Side-chain changes in a minibinder designed against a PadR family regulator

The starting design was a helical minibinder of 92 residues, modelled with its third and fourth helices lying against a PadR family transcriptional regulator from the TACK group. All structures were computed, and each outcome was a predicted shift in binding rather than a measurement.

Target sequence: MSAAYRRLIRKLTVENLWLYVLSLLKREPLYGYEVGEKIKKNFGFKPGKVTCYIVLHKLESEGLISSKHSPEKTRNTRSLGPQRKYYVLTAKGEKALERAKSFLKKLSQEL

Starting design: MSPEERAAEFKRLASEILDESENFDEFGRKVLEIFGDNPEGRQLAEIGLGAKSEGEYDSEEEREEGEEEFEEEKDVLQEFIDEAAEEIIENQ

Predicted complex (target, then binder):
Amino acid sequence: MSAAYRRLIRKLTVENLWLYVLSLLKREPLYGYEVGEKIKKNFGFKPGKVTCYIVLHKLESEGLISSKHSPEKTRNTRSLGPQRKYYVLTAKGEKALERAKSFLKKLSQEL
Amino acid sequence: MSPEERAAEFKRLASEILDESENFDEFGRKVLEIFGDNPEGRQLAEIGLGAKSEGEYDSEEEREEGEEEFEEEKDVLQEFIDEAAEEIIENQ
Repeated sequence: MSAAYRRLIRKLTVENLWLYVLSLLKREPLYGYEVGEKIKKNFGFKPGKVTCYIVLHKLESEGLISSKHSPEKTRNTRSLGPQRKYYVLTAKGEKALERAKSFLKKLSQEL
Repeated sequence: MSPEERAAEFKRLASEILDESENFDEFGRKVLEIFGDNPEGRQLAEIGLGAKSEGEYDSEEEREEGEEEFEEEKDVLQEFIDEAAEEIIENQ
């Protein structure tokens, strides 16, 4: 496998992890700790835990996702409430994902 | 303190904590202790504490795995520290 191809795969997977995060959140809300394993299960590569949390942070600051707290986990683990955040896709995030998918489809047809 | 001085201090101290720490939990707790009153510091601490393994303190095997994961992602954390320092300047 060529170095150029490996660079392409890295650029399209881990370096653009937001695509995969938004795709998963379009299907269901997720806790932050679930994201890495869900990406591995559904897309076949495993991102690092820090990378996942950094991506979640950036997506939230851009308004593409939003965090919520689990009332049951907050009540049962009161001292750990903020650590039990889950994320949902916003309308802005859904539009961003749709735009990216359209761009990638067009790009692949024109290459 | 100017935004540039705050950014330089944040970068220096957060990088020092990163180099000295052996795992995500130690990193996150030290960052929170020093930068807990700082929005950028709280974000960095939350990333470290969120990345720790749920079983990190249950067995030696799980602890060693968590430390290995931490070492593997030090460069990613350092990149985030650098970006956060730049945001301190840009958000003024």

Binder F24, I47, V76 and L77 surrounded target V50, while binder Q43, I47, G50 and F80 together covered target Y53, I54 and H57. Binder E73 hydrogen-bonded to the backbone at the start of that target helix. Binder E46, E69 and E83 formed salt bridges with target K85, K49 and K58, respectively. Each design was made by changing binder residues in the template, meaning the best design up to that point.

The first design combined S53L and F80V. Binder S53, in helix 3, had only grazed target K49, whereas F80, in helix 4, had rested against target I54 and H57. The variant was predicted to associate less readily than the template and was set aside. It could not be placed reliably on the target, but valine may have been too short to cover the surface that the ring had covered.

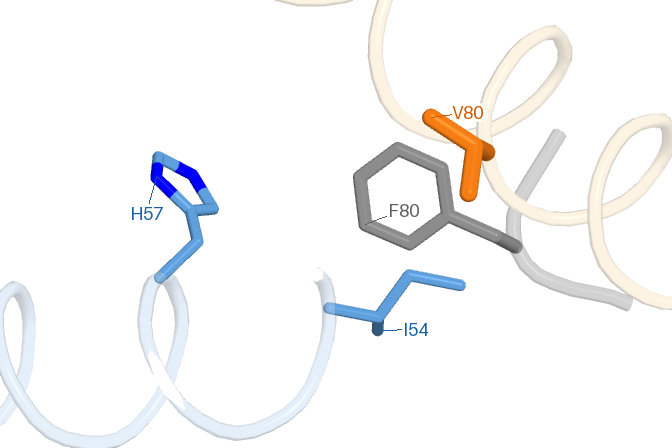
Binder change F80V beside target I54 and H57, with the old side chain in gray, the new one in orange and target residues in blue. These views use one predicted model apiece and draw its polar contacts as dashes; the text goes by what most predictions agree on, which may be fewer bonds.

The next design carried I47G, E54D and L77I. Binder I47 had lain across target V50, Y53 and I54, binder L77 had touched target V50, and binder E54 had made no lasting contact. The computed outcome was a loss of binding, and the template was kept. No dependable pose emerged. Removing the central isoleucine side chain plausibly left a hydrophobic gap, although the other changes may have contributed.

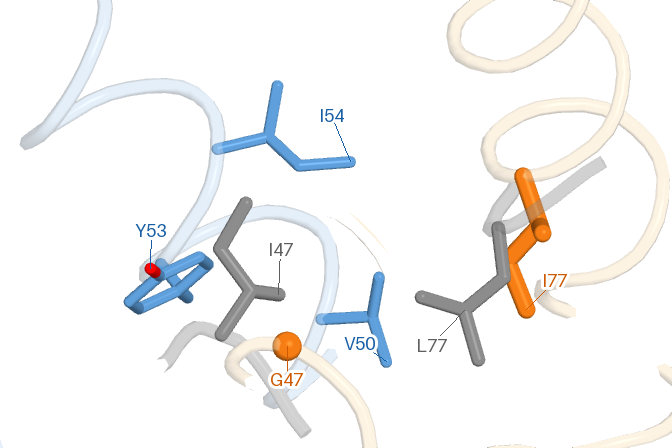
Binder changes I47G and L77I with target V50, Y53 and I54.

L13E was paired with G50A. Binder L13, in helix 1, had no regular contact with the target, and the backbone of G50, in helix 3, had hydrogen-bonded to target Y53. When introduced together, the changes improved predicted binding, and this design became the template. A50 nestled against target Y53 and P82. Its methyl group probably filled a small space and steadied the helix, though an indirect effect of L13E could not be excluded.

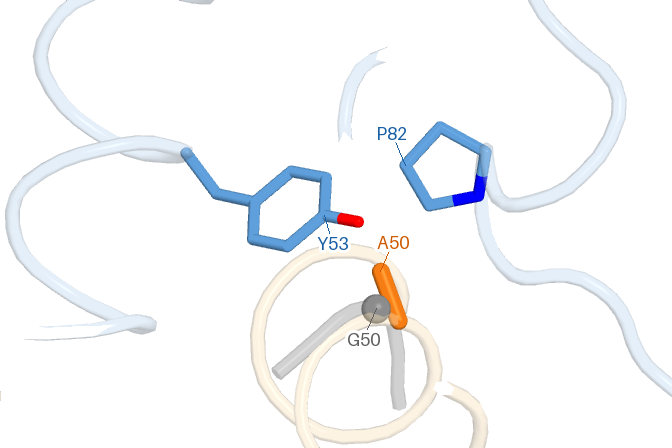
Binder change G50A with target Y53 and P82.

F35L altered a helix 2 residue outside the interface, while Q43A removed a helix 3 side chain that had touched and hydrogen-bonded to target H57. The pair yielded a tighter binder in the model and was carried forward. A43 only brushed target H57, and binder E73 lost its hydrogen bonds to target T51, so the contacts did not explain the gain.

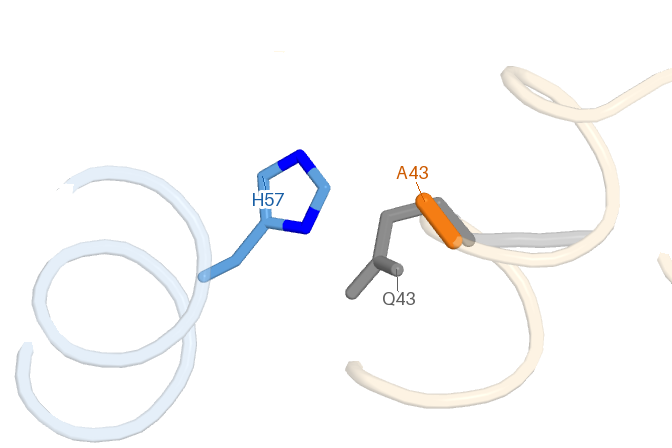
Binder change Q43A beside target H57.

A50P and E73N followed. Binder A50 had sat against target Y53 and P82. Binder E73, in helix 4, had contacted target G48 and V50 and bonded to the backbone of target K49 and V50. The changes greatly hindered predicted binding and were discarded. No reliable complex was obtained. Proline may have distorted helix 3, and asparagine lacked the reach and charge that suit glutamate to the exposed amides at the start of a helix.

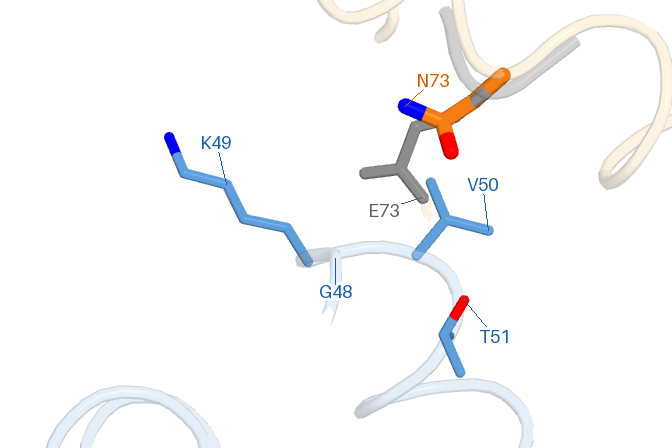
Binder change E73N, overlaid on the earlier pose, with target G48, K49, V50 and T51.

E40Q, K52S and S53E changed helix 3 positions that had no persistent target contact in the template. This variant was expected to associate more readily and became the new template. The new side chains made no lasting contacts either, but binder E73 regained its hydrogen bonds to target T51. The benefit may have been indirect, perhaps through a more negative binder surface facing a target site rich in basic residues.

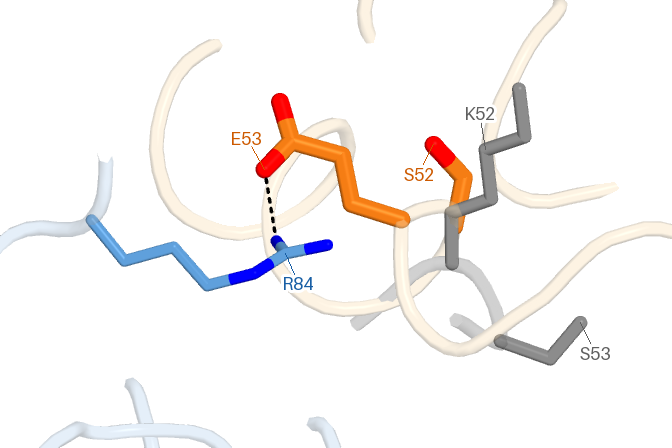
Binder changes S53E and K52S near target R84, with the old binder overlaid on the new pose.

E46Y and F80K replaced, respectively, the salt-bridge partner of target K85 and the ring lying on target I54 and H57. The outcome was a large loss in predicted binding, and the template stood. Binder Y46 found no stable partner, and K80 retained target I54 but not H57. Both the missing ion pair and a positive charge in place of an aromatic ring could have been costly.

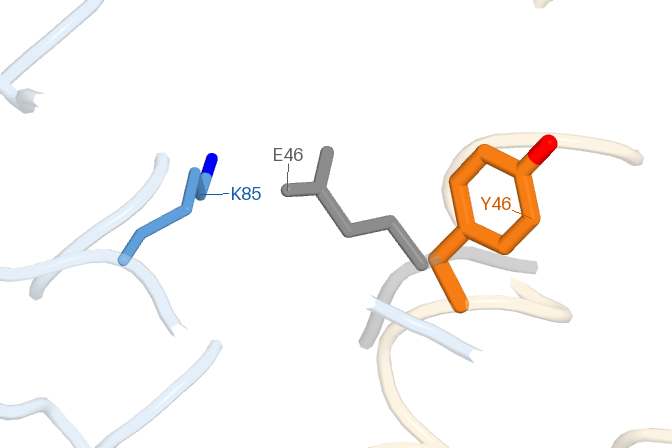
Binder change E46Y beside target K85.

F24T, I47R and E73G were made together. Binder F24, in helix 2, had touched target V50, binder I47 had covered target V50, Y53 and I54, and binder E73 had bonded to the target backbone from K49 to T51. The changes severely impaired modelled binding and were not retained. The pose was uncertain, but the design probably lost the backbone bonds while forcing a charge onto a hydrophobic patch.

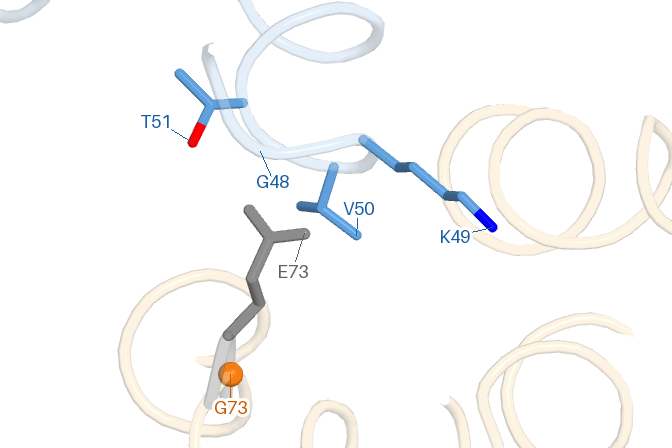
Binder change E73G, superposed on the earlier pose, with target G48, K49, V50 and T51.

E69L and N91D both lay in helix 4, where E69 had formed a salt bridge with target K49 and binder N91 had no settled contact. They yielded a binder predicted to be looser, so the template was unchanged. L69 scarcely reached target K49, and binder E73 lost a hydrogen bond to target T51. Leucine could not pair with the lysine's charge, which seemed the likeliest cause.

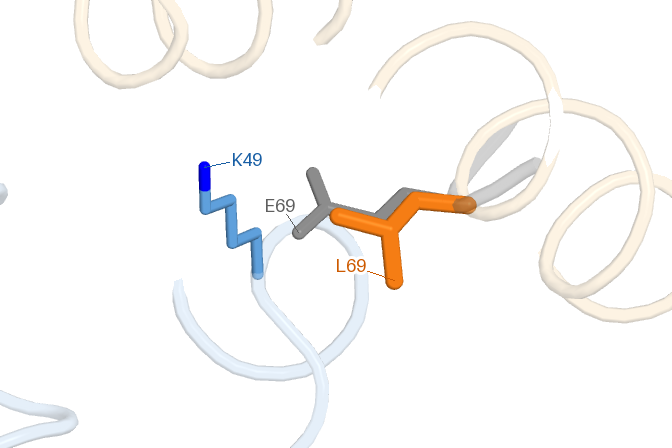
Binder change E69L beside target K49.

E46N and E73Y replaced two binder glutamates, the former paired with target K85 and the latter bonded to target K49, V50 and T51. The combination strongly hindered computed binding and was dropped. The model gave no trustworthy placement. Asparagine could not form a salt bridge, and a bulky, neutral tyrosine was presumably a poor substitute for a carboxylate against backbone amides.

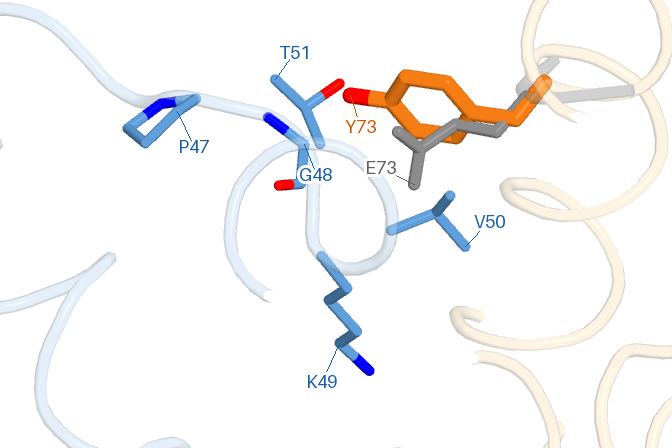
Binder change E73Y, overlaid on the earlier pose, with target P47, G48, K49, V50 and T51.

A43R and I47F lay one turn apart on helix 3. Binder A43 had only skimmed target H57, and binder I47 had contacted target V50, Y53 and I54. The variant was predicted to associate more readily and replaced the template. R43 lay against target H57 and hydrogen-bonded to it, while F47 covered target Y53, I54 and H57. Binder E53 gained a hydrogen bond to target Q83, and binder E54 lost contact with target Y33. The larger side chains probably enclosed the target histidine more fully, although their separate shares were unknown.

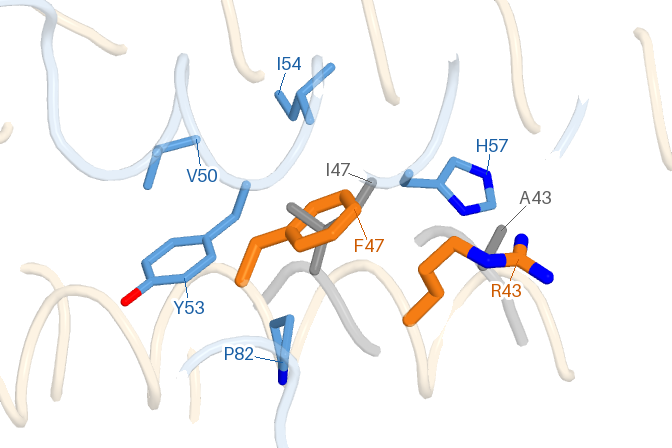
Binder changes I47F and A43R with target V50, Y53, I54, H57 and P82.

E53S was combined with E73N. Binder E53 had touched and hydrogen-bonded to target Q83, and binder E73 had held the target stretch from G48 to T51. The predicted outcome was a loss, and neither change was kept. S53 only grazed target K49, and N73 hardly met target V50 and I54. The binder shifted, its R43 gaining bonds to target E60, S61 and the H57 backbone as its A50 left target P82 and Q83. The new bonds apparently did not make up for those of the glutamates.

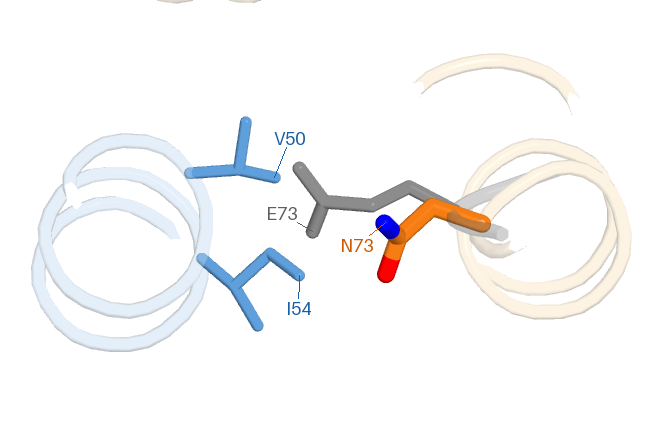
Binder change E73N with target V50 and I54, the old binder overlaid on the new pose.

Another design carried F47V, E53F and V76I. Binder F47 had covered target Y53, I54 and H57, binder E53 had bonded to target Q83, and binder V76 had lightly touched target T51 and I54. Together the changes sharply impaired predicted binding, and the template remained. V47 reached target V50, Y53 and I54 but not H57, binder F53 made no lasting contact, and I76 stayed marginal. Binder A50 also lost target Q83. Reduced coverage of target H57 and Q83 was a plausible explanation.

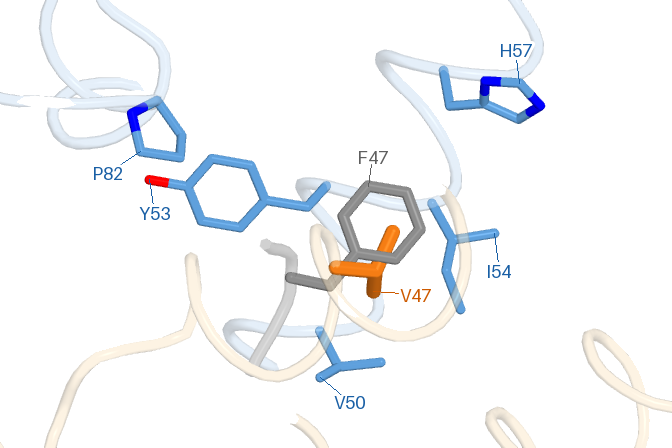
Binder change F47V with target V50, Y53, I54, H57 and P82.

R43T, A50Y and E73S altered, in turn, the binder residues that had engaged target H57, target Y53, P82 and Q83, and target G48 to T51. They yielded a far looser binder in the model and were rejected. In a shifted pose, T43 touched target H57 without a hydrogen bond, Y50 met target Y53 and P82, and S73 merely brushed target V50. Binder V76 gained contact with target I54, but binder E53 lost its bond to target Q83. The tyrosine may have wedged the helices apart, and serine was probably too short to reach the backbone.

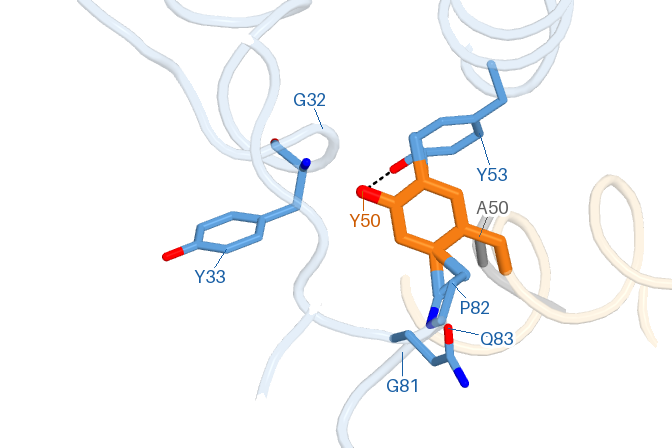
Binder change A50Y with target Y33, Y53, P82 and Q83.

E46M was made alongside E73T. By this stage binder E46 had only slight contact with target P82, whereas E73 still bonded to target K49, V50 and T51. The pair was computed to hinder binding greatly and was abandoned. No pose could be assigned with confidence. Because E46 had touched so little, the short, uncharged threonine seemed the more likely cause.

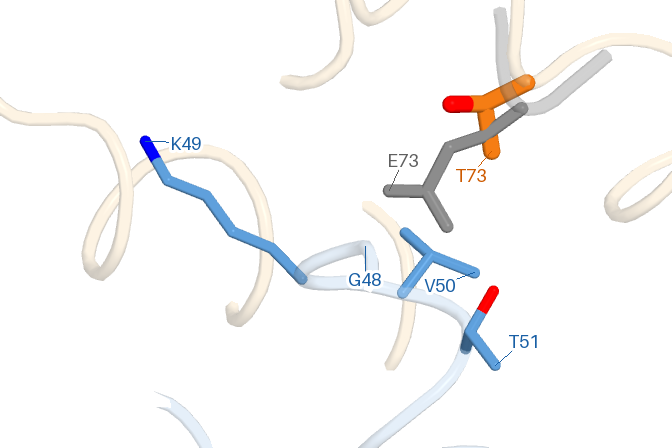
Binder change E73T, superposed on the earlier pose, with target G48, K49, V50 and T51.

F47D and F80E put acids in place of two binder rings that had shared target I54 and H57, with F47 also covering target Y53. The variant was predicted to associate far less readily than the template, which was retained. Both acids still touched target I54, and D47 kept target Y53, but neither reached target H57. E80 formed a salt bridge with target K58, and binder A51 and E54 gained contacts. These additions probably failed to repay the cost of burying charges against a nonpolar surface.

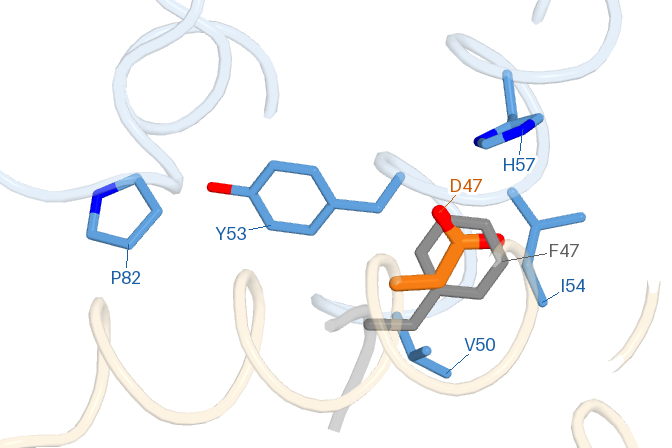
Binder change F47D with target V50, Y53, I54, H57 and P82.

F47Y added a hydroxyl to the ring lying on target Y53, I54 and H57, and A51G removed a methyl group that had grazed target K49, V50 and Y53. The computed outcome was a large loss, leaving the template in place. Y47 kept target Y53 and I54 but not H57. Binder A50 lost target P82, and binder E54 exchanged its contacts with target Y53 for a salt bridge to target K49. Either a poorly accommodated hydroxyl or a more flexible helix could have unsettled the fit.

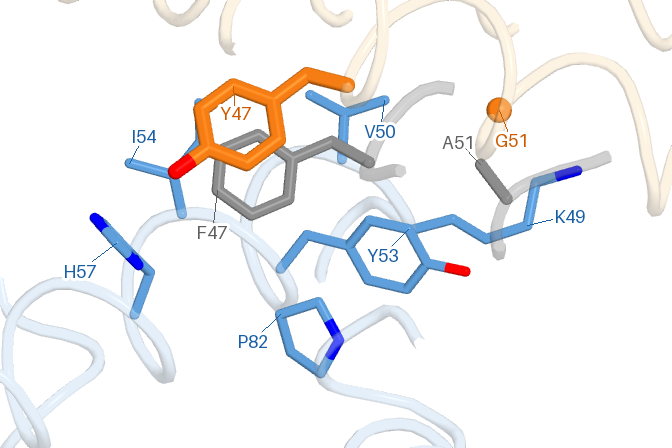
Binder changes F47Y and A51G with target K49, V50, Y53, I54, H57 and P82.

A51Y and V76Y enlarged two binder residues with only light contacts, the former to target K49, V50 and Y53 and the latter to target T51 and I54. When introduced, they severely impaired predicted binding and were not adopted. No credible pose was found. The light contacts may have marked narrow spaces with too little room for aromatic rings.

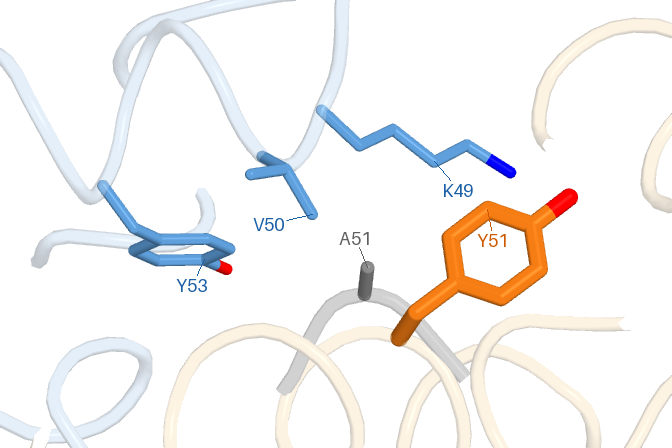
Binder change A51Y, overlaid on the earlier pose, with target K49, V50 and Y53.

The best design overall was the one that introduced A43R and I47F. Relative to the start it carried L13E, F35L, E40Q, Q43R, I47F, G50A, K52S and S53E. It was predicted to bind far better than the starting design, and its interface was modelled with confidence.

Final design: MSPEERAAEFKREASEILDESENFDEFGRKVLEILGDNPQGRRLAEFGLAASEEGEYDSEEEREEGEEEFEEEKDVLQEFIDEAAEEIIENQ

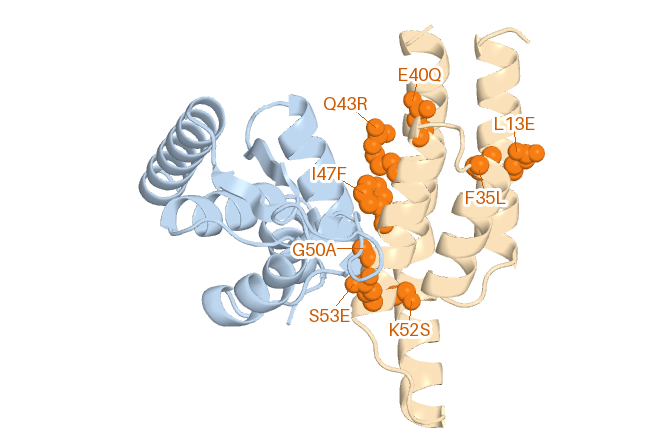
The whole final complex, with the target in pale blue, the binder in pale orange and side chains that differ from the start as orange spheres.

Because changes were always made in groups, the preferences at single positions remained inferences. The predictions favored hydrophobic cover for the target helix, with binder F24 and L77 on target V50, and phenylalanines at binder positions 47 and 80 over target I54 and H57. They favored alanine at binder position 50, against target Y53, P82 and Q83, and glutamate at binder position 73, against the target backbone from K49 to T51. Every design that replaced this glutamate fared worse.

Around that core, the favored design paired binder E69 and E83 with target K49 and K58, and hydrogen-bonded binder R43, E53 and E54 to target H57, Q83 and Y53, although alanine had also been tolerated at binder position 43. On the binder, the predictions argued against small or charged residues at 47 and 80, proline or tyrosine at 50, tyrosines at 51 and 76, F47Y combined with A51G, and removal of the acids at 69 and 73.